Q: The target is a Fur family transcriptional regulator from Lentilactobacillus: MPAAIEQATKVLKENNFKITKQRRAMIEFLVGTATHKFVEVTSIDDFMRKTFPNMSHNTIYRNISEFANLGIVERQVQGDRASVKFQCDFQHEHHHHFICSNCGKVIELKDCPLSPEITSQLAGCEVTGHLFQIYGLCPQCVNLMNN

The starting antibody Fv, numbered sequentially along each chain, is: VH: EVQLQQSGPELVQPGASVKISCKTSGYSFTFDDIHWVKQSHGKSLEWIGGIYTGIDLVSYKQSFKDKATLTVDKSSSTAYMELNSLTSEDSAVYYCATGEFGYWGQGTLVTVSA VL: DILLTQSPAILSVSPGERVSFSCRASQSVSNNLHWFQQRINGSPRLLIEYASTLASGIPSRFSGSGSGTDFTLTINSVESEDIADYYCQQDGNFPITFGSGTKLEIK

Predicted complex (target, then binder):
């Protein structure tokens, strides 16, 4: 836990962001609640407003967006709802996930789907990262639907 | 130096659509939210909506939810607002803003002719 | 929606005078209240953020005060370039809203 917080703090400092009490509290909340699961932005907002009653919704949403742009969190958007998950591996921008559409459970996939057939279409390009996500129902949710 | 350059004035007929661009330079587009503001002649400023680019979330004022569509093109550092089904009530100057409203575009005049 | 009421609609003062602009919110916005200047044919310009923090590049004759529902922008010694419309804005709650504006005139 402290190592993940320090890694996120380092990313913020390297990009010229101040380490405010608010940003640190948001990181701590995300590490505690969103390491293995996507958490809705509204839940983060509720926590931050409870902890810092004077903090505006606009500032909270902006801070979450900044964290996503810096790779501190991963984003998922469905309609007008947004969710984020805390980044466990700051050394890689290659994330391969299965995401349960019903309960939000995340299963990490180790194998990279990027193949020579795909990369050959990018001749002359510099690839800096990719995102690969599979959506479906986890085993528990499949069992619920079958009953 | 941070600049927000908006597309030029539009003269359009009722019922048409218009798409206004807001190109940013000298600023990290990927680290900020882009907001759009309407100002009718001789009147106050009215927030239309904002796009939070890191999470691809758009928040609209309810009265603009069916009128405006906010998008971004990160590769060109350009934000867009499309206004549909234009009426004379949509005639206004439209601004884009970013950097916690510290940076504003020059405004785009939209005139909907009768 | 949070209504921001600015008063008066027009302020007319002599150069060098102190002037104050009022902004009243229909419900508390804490310190999430910001002030903007708009000169004729110009874009809005951020003056004060978070009720009292002077924005970068803004002259020290501008200051802001207040919290909750009652906010004040003050110019300690008005100069001719201060002829403009002045708006308050809140972003504490969505939707973001602006006040009706106060026009500053120089006698």
């Amino acid at each position: 836990m402290p190592a993940a917080i320090e890694q996120a703090t380092k990313v913020l400092k390297e990009n010229n962001f101040k380490i405010t009490k608010q940003r640190r509290a948001m990181i701590e909340f995300l590490v505690g609640t969103a390491t293995h699961k996507f958490v809705e932005v509204t839940s983060i907002d509720d926590f931050m407003r409870k902890t810092f009653p004077n903090m505006s919704h606009n500032t909270i949403y902006r801070n979450i967006s900044e964290f996503a742009n810096l790779g501190i969190v991963e984003r998922q958007v469905q309609g007008d709802r947004a969710s984020v998950k805390f980044q466990c591996d700051f050394q890689h921008e290659h994330h391969h996930h299965f995401i349960c559409s019903n309960c939000g459970k995340v299963i990490e996939l180790k194998d990279c789907p990027l193949s020579p057939e795909i990369t050959s279409q990018l001749a002359g390009c510099e690839v800096t990262g990719h995102l690969f996500q599979i959506y479906g129902l986890c085993p528990q949710c499949v069992n619920l639907m079958n009953n | 130096e941070v600049q927000l350059q908006q597309s030029g004035p539009e003269l359009v007929q009722p019922g048409a659509s218009v798409k206004i661009s807001c190109k940013t330079s000298g600023y990290s587009f990927t680290f900020d939210d882009i907001h759009w503001v309407k100002q009718s002649h001789g009147k106050s400023l009215e927030w239309i909506g904002g796009i939070y680019t890191g999470i691809d979330l758009v928040s609209y004022k309810q009265s603009f939810k069916d009128k405006a569509t906010l998008t971004v093109d990160k590769s060109s550092s350009t934000a867009y607002m499309e206004l549909n089904s234009l009426t004379s009530e949509d005639s206004a100057v439209y601004y884009c803003a970013t950097g916690e409203f510290g940076y504003w575009g020059q405004g785009t005049l939209v005139t909907v002719s009768a | 929606d949070i209504l921001l009421t600015q008063s008066p609609a027009i302020l007319s003062v002599s150069p060098g005078e102190r002037v104050s602009f009022s902004c009243r919110a229909s419900q508390s916005v804490s310190n999430n209240l910001h002030w903007f200047q708009q000169r004729i044919n110009g874009s809005p310009r951020l003056l004060i953020e978070y009720a009292s923090t002077l924005a970068s590049g803004i002259p020290s004759r501008f200051s802001g005060s207040g919290s909750g529902t009652d906010f004040t922008l003050t110019i300690n010694s008005v100069e001719s370039e201060d002829i403009a419309d002045y708006y308050c804005q809140q972003d504490g709650n969505f939707p973001i809203t602006f006040g009706s504006g106060t026009k500053l005139e120089i006698k």

A: Every structure and outcome here is a computed prediction, with no laboratory measurement behind it.

Q: What consequence do phenylalanine in place of VL Gly92 and aspartate in place of VL Asn93 have for binding?

A: Predicted binding becomes much stronger, making this variant the current lead. VL Phe92 keeps glycine's backbone hydrogen bond to target His57, adds one to Arg49, and lies against the target's Arg49 and Pro53 to Ser56 loop. VL Asp93 turns a hydrogen bond with target Arg49 into a salt bridge and touches His57. Added packing and charge pairing may both help, but their shares cannot be separated.

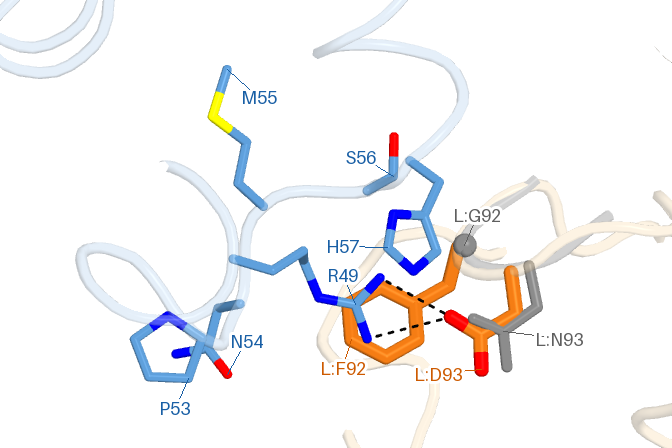
Phenylalanine in place of VL Gly92 and aspartate in place of VL Asn93, with old side chains gray, new ones orange, and target Arg49 and Pro53 to His57 blue. The close-ups each come from a single predicted structure, whose polar contacts are dashed; the description keeps to bonds found in a majority of the models.

Q: Which direction does affinity move with threonine in place of VL Asp91 and aspartate in place of VL Phe92?

A: Sharply downward in the prediction, so the current lead stays. VL residue 91 trades its hydrogen bond to target Asn58 for a backbone bond to Ser56, and the ring's packing disappears. VL Asp92 pairs with target Arg49, but VL Asp93 loses that bridge, so the extra charge seems to gain little.

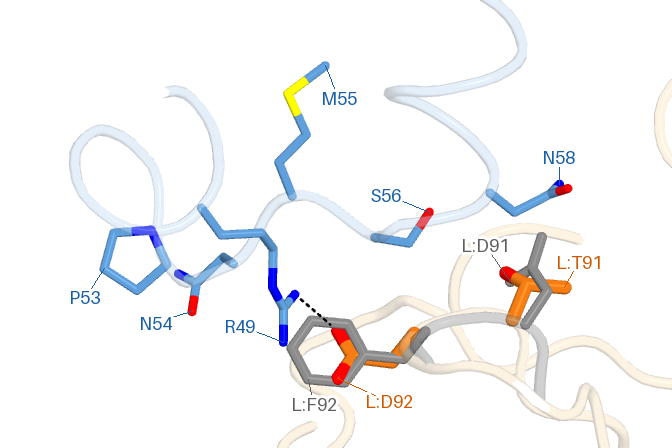
Threonine in place of VL Asp91 and aspartate in place of VL Phe92, near target Arg49, Ser56 and Asn58.

Q: Say what tyrosine in place of VL Phe94 does to the interaction.

A: Nothing notable; the modelled interaction holds, and the replacement is not kept. The ring still rests on target His57 and Tyr61 but leaves Asn58. New VH hydrogen bonds to target Asn58 and Ser65 may compensate.

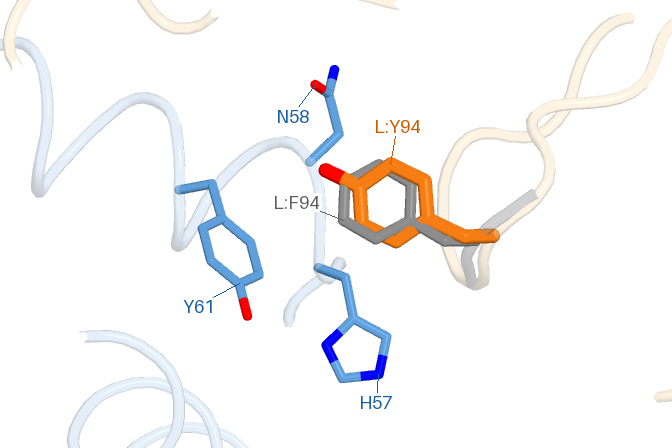
Tyrosine in place of VL Phe94, beside target His57, Asn58 and Tyr61.

Q: Suppose tyrosine were introduced in place of both VH Gly54 and VL Phe94. What would happen to binding?

A: It is predicted to weaken greatly, so neither is kept. VH Tyr54 retains the backbone bond to target Ser65 and presses against Ser65 and Asn69, while VH Thr30 and Phe31 lose hold of that asparagine. Since VL Tyr94 alone is neutral on this lead, the likely cause is VH Tyr54 crowding its neighbours.

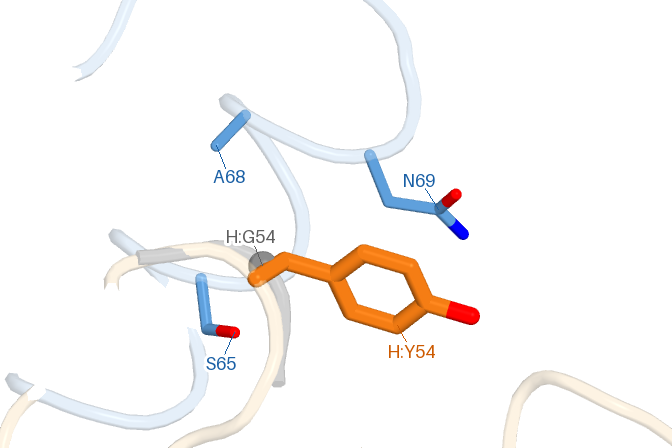
Tyrosine in place of VH Gly54, beside target Ser65, Ala68 and Asn69.

Q: In what direction, if any, would glycine in place of VL Ser30 move binding?

A: Upward, by prediction, and this becomes the current lead. Serine rests against target Asn54, whereas glycine hardly reaches it. The contacts do not explain the gain.

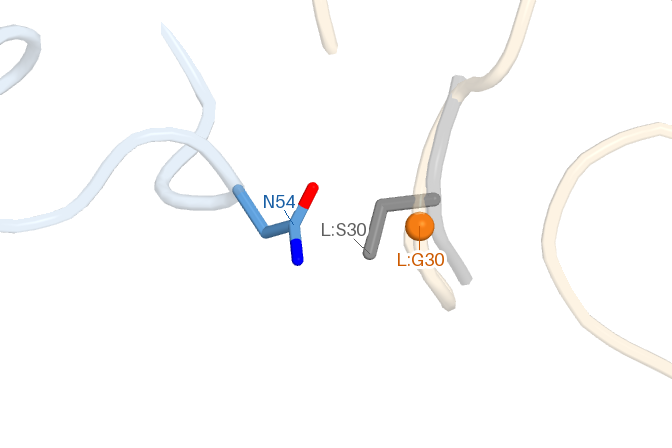
Glycine in place of VL Ser30, near target Asn54.

Q: Any binding penalty from tyrosine in place of VL Phe94 on this lead?

A: Yes, a predicted penalty, so phenylalanine stays. The ring again keeps target His57 and Tyr61 and leaves Asn58. This time no new hydrogen bonds appear, and VH Asp33 loses a salt bridge to target Arg62. A replacement's effect can apparently depend on the surrounding sequence.

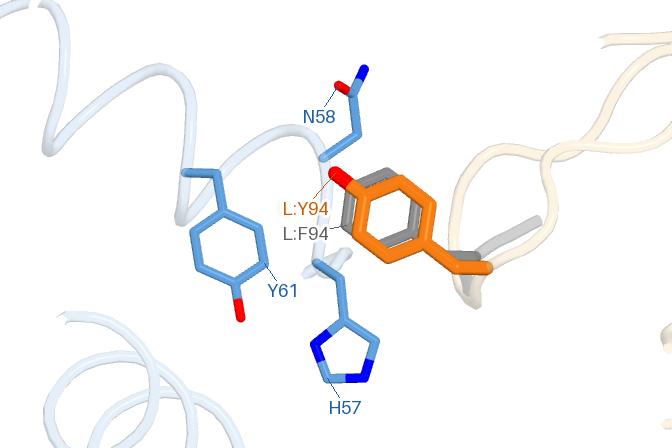
Tyrosine in place of VL Phe94, with target His57, Asn58 and Tyr61.

Q: What consequence does aspartate in place of VH Thr53 have?

A: Essentially none for predicted binding, and threonine stays. Both residues only graze target Ser65 and Asn69, leaving the new charge without a partner. Hydrogen bonds gained elsewhere bring no clear benefit.

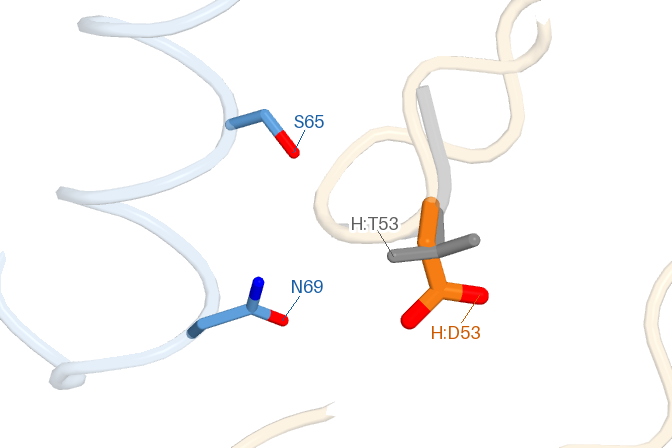
Aspartate in place of VH Thr53, near target Ser65 and Asn69.

Q: Which way does affinity move with tyrosine in place of VH Gly54 and tryptophan in place of VL Tyr50?

A: Downward, as computed, so both are dropped. VH Tyr54 adds packing against target Ser65, Ala68 and Asn69, while VL Trp50 loses tyrosine's faint contact with target Thr59 and Arg62. Bulk at VH position 54 is again suspect, though either replacement could be responsible.

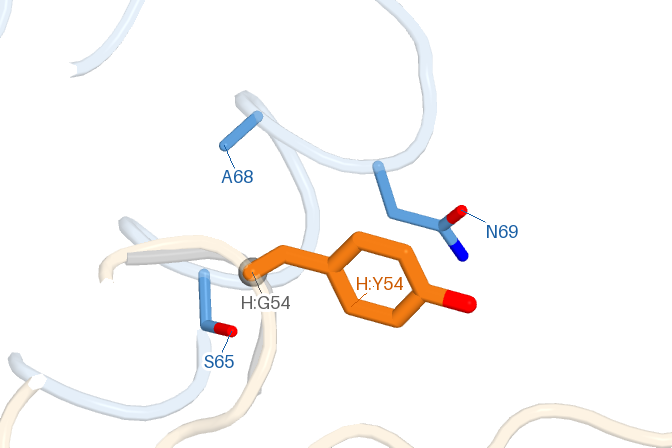
Tyrosine in place of VH Gly54, with target Ser65, Ala68 and Asn69.

Q: Say what asparagine in place of VH Asp33 does to the interaction.

A: Nothing notable is predicted, and the current lead stands. The salt bridge and packing with target Arg62 fade, while VH His35 gains a hydrogen bond to target Asn58. The bridge seems dispensable, perhaps because VH Glu100 also pairs with that arginine.

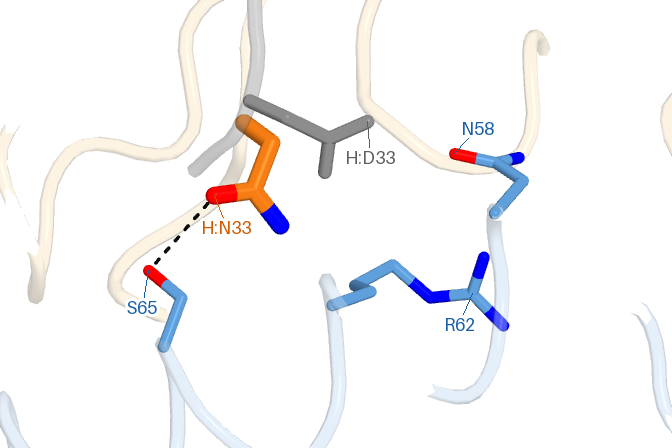
Asparagine in place of VH Asp33, near target Asn58, Arg62 and Ser65.

Q: Suppose glutamine were put in place of VL Asn32. What would happen?

A: Binding would be expected to weaken, so asparagine stays. Both touch target Ser56, but glutamine loses the hydrogen bond to the backbone of target Asn54. Its extra methylene probably carries the amide out of position.

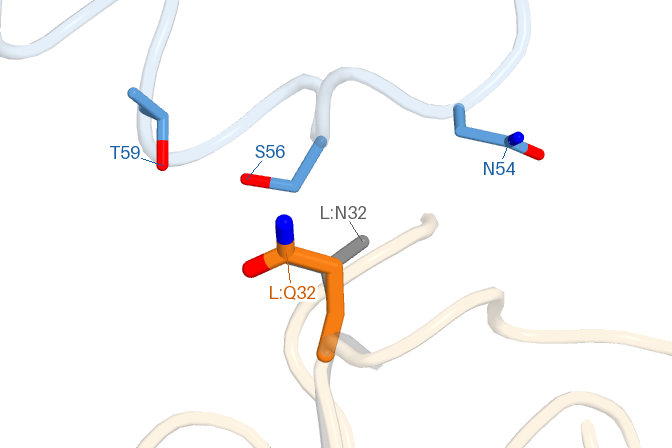
Glutamine in place of VL Asn32, near target Asn54, Ser56 and Thr59.

Q: In what direction, if any, would lysine in place of VH Thr30 move binding?

A: Upward in the prediction, and this variant becomes the current lead. Threonine only brushes target Asn69, while the longer lysine settles against it. Hydrogen bonds also form from VH Asp33 to target Ser65, and from VH His35 and Gly99 to target Asn58. These appear in neutral variants too, so the added reach may matter more.

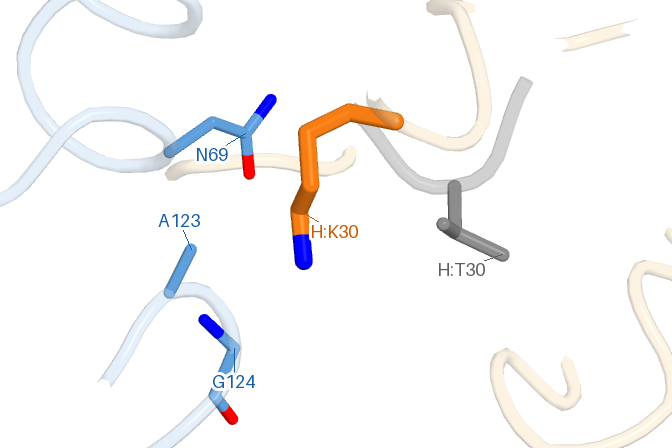
Lysine in place of VH Thr30, with the old binder laid onto the new pose, near target Asn69, Ala123 and Gly124.

Q: Any penalty from glutamate in place of VH Asp56?

A: Yes, computed binding weakens, and aspartate stays. Glutamate keeps the salt bridge to target Arg75 but no longer packs against it, and the newly gained bonds to target Asn58 and Ser65 vanish. Length seems to matter as well as charge.

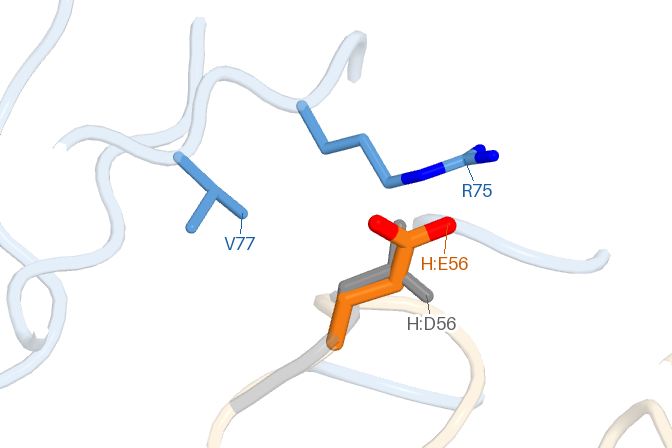
Glutamate in place of VH Asp56, beside target Arg75 and Val77.

Q: What consequence does serine in place of VL Tyr50 have?

A: Predicted binding is about unchanged, and the current lead stands. Tyrosine hydrogen-bonds to target Thr59 in this lead, while serine makes no lasting contact, suggesting that bond contributes little.

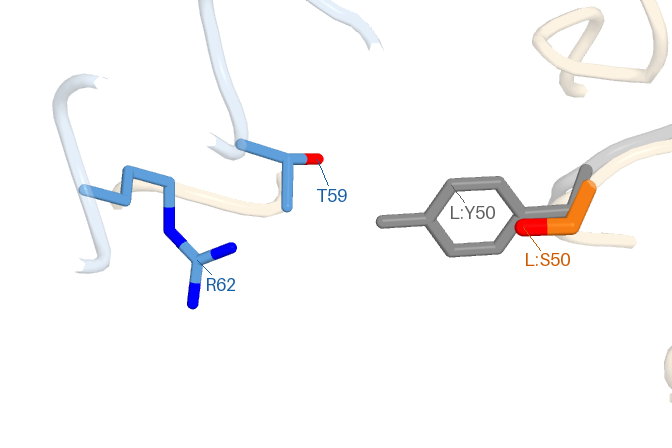
Serine in place of VL Tyr50, near target Thr59 and Arg62.

Q: Which direction does affinity move with glutamine in place of VH Tyr52 and tyrosine in place of VL Asn32?

A: Steeply downward, as modelled, so neither is kept. VH Gln52 still touches target Tyr61 but loses the hydrogen bond to Asn58 and the packing against Arg62. VL Tyr32, like glutamine there, misses the backbone of target Asn54. Both losses plausibly contribute.

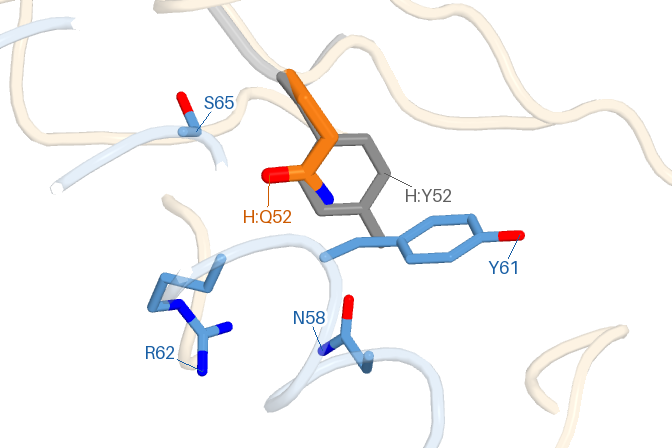
Glutamine in place of VH Tyr52, among target Asn58, Tyr61, Arg62 and Ser65.

Q: Say what asparagine in place of VH Gly54 and tryptophan in place of VH Asp56 do to the interaction.

A: They loosen the predicted interaction, and the current lead stays. VH Asn54 adds hydrogen bonds to target Ser65 and Arg75. VH Trp56 spreads over target Arg75, Gln76 and Val77 but forfeits the salt bridge. The extra contacts apparently cannot repay losing the charge, the glycine, or both.

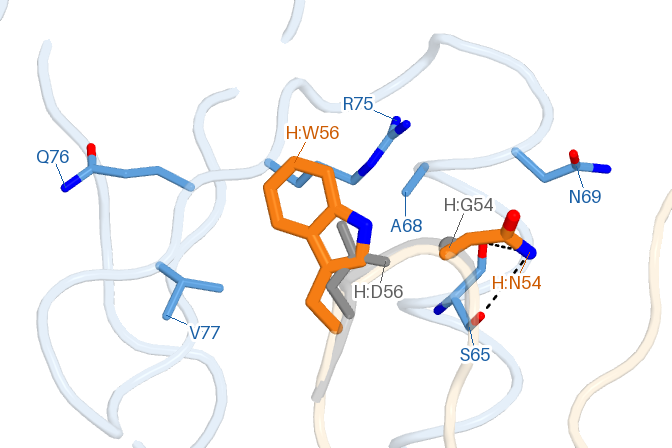
Asparagine in place of VH Gly54 and tryptophan in place of VH Asp56, near target Ser65, Asn69 and Arg75 to Val77.

Q: Which design is best overall?

A: The one carrying VH Lys30 with VL Gly30, Phe92 and Asp93. It has a confidently modelled interface and is predicted to bind far better than the start: VH: EVQLQQSGPELVQPGASVKISCKTSGYSFKFDDIHWVKQSHGKSLEWIGGIYTGIDLVSYKQSFKDKATLTVDKSSSTAYMELNSLTSEDSAVYYCATGEFGYWGQGTLVTVSA VL: DILLTQSPAILSVSPGERVSFSCRASQSVGNNLHWFQQRINGSPRLLIEYASTLASGIPSRFSGSGSGTDFTLTINSVESEDIADYYCQQDFDFPITFGSGTKLEIK

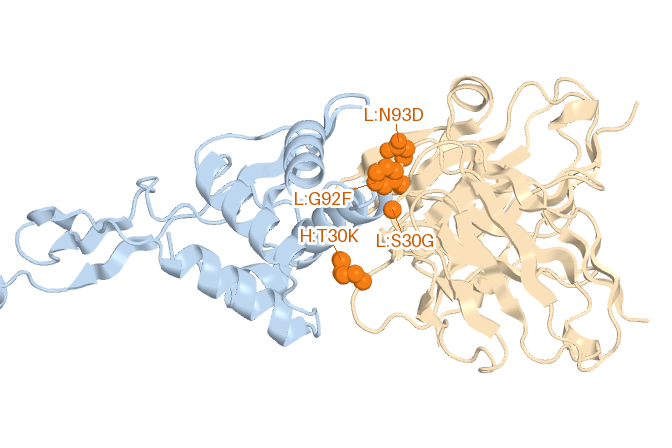
The whole final complex, with the target pale blue, the binder pale orange, and side chains that differ from the start as orange spheres.

Q: What does this target want from a binder?

A: The predictions favor an aromatic ring at VL 92 together with an acid at VL 93, engaging target Arg49 and the stretch from Asn54 to His57. They also favor glycine at VL 30, asparagine at VL 32 for the backbone of target Asn54, and phenylalanine at VL 94 against target His57, Asn58 and Tyr61.

They prefer VH Lys30 reaching target Asn69, the short acid VH Asp56 against target Arg75, and probably VH Tyr52 across target Asn58, Tyr61 and Arg62. VH 33, VH 53 and VL 50 each tolerate a small polar replacement.

They argue against longer side chains at VL 32 and VH 56, and probably against enlarging VH Gly54, although that is only tried alongside other replacements. At these positions, a compact residue that fits appears worth more than a larger one.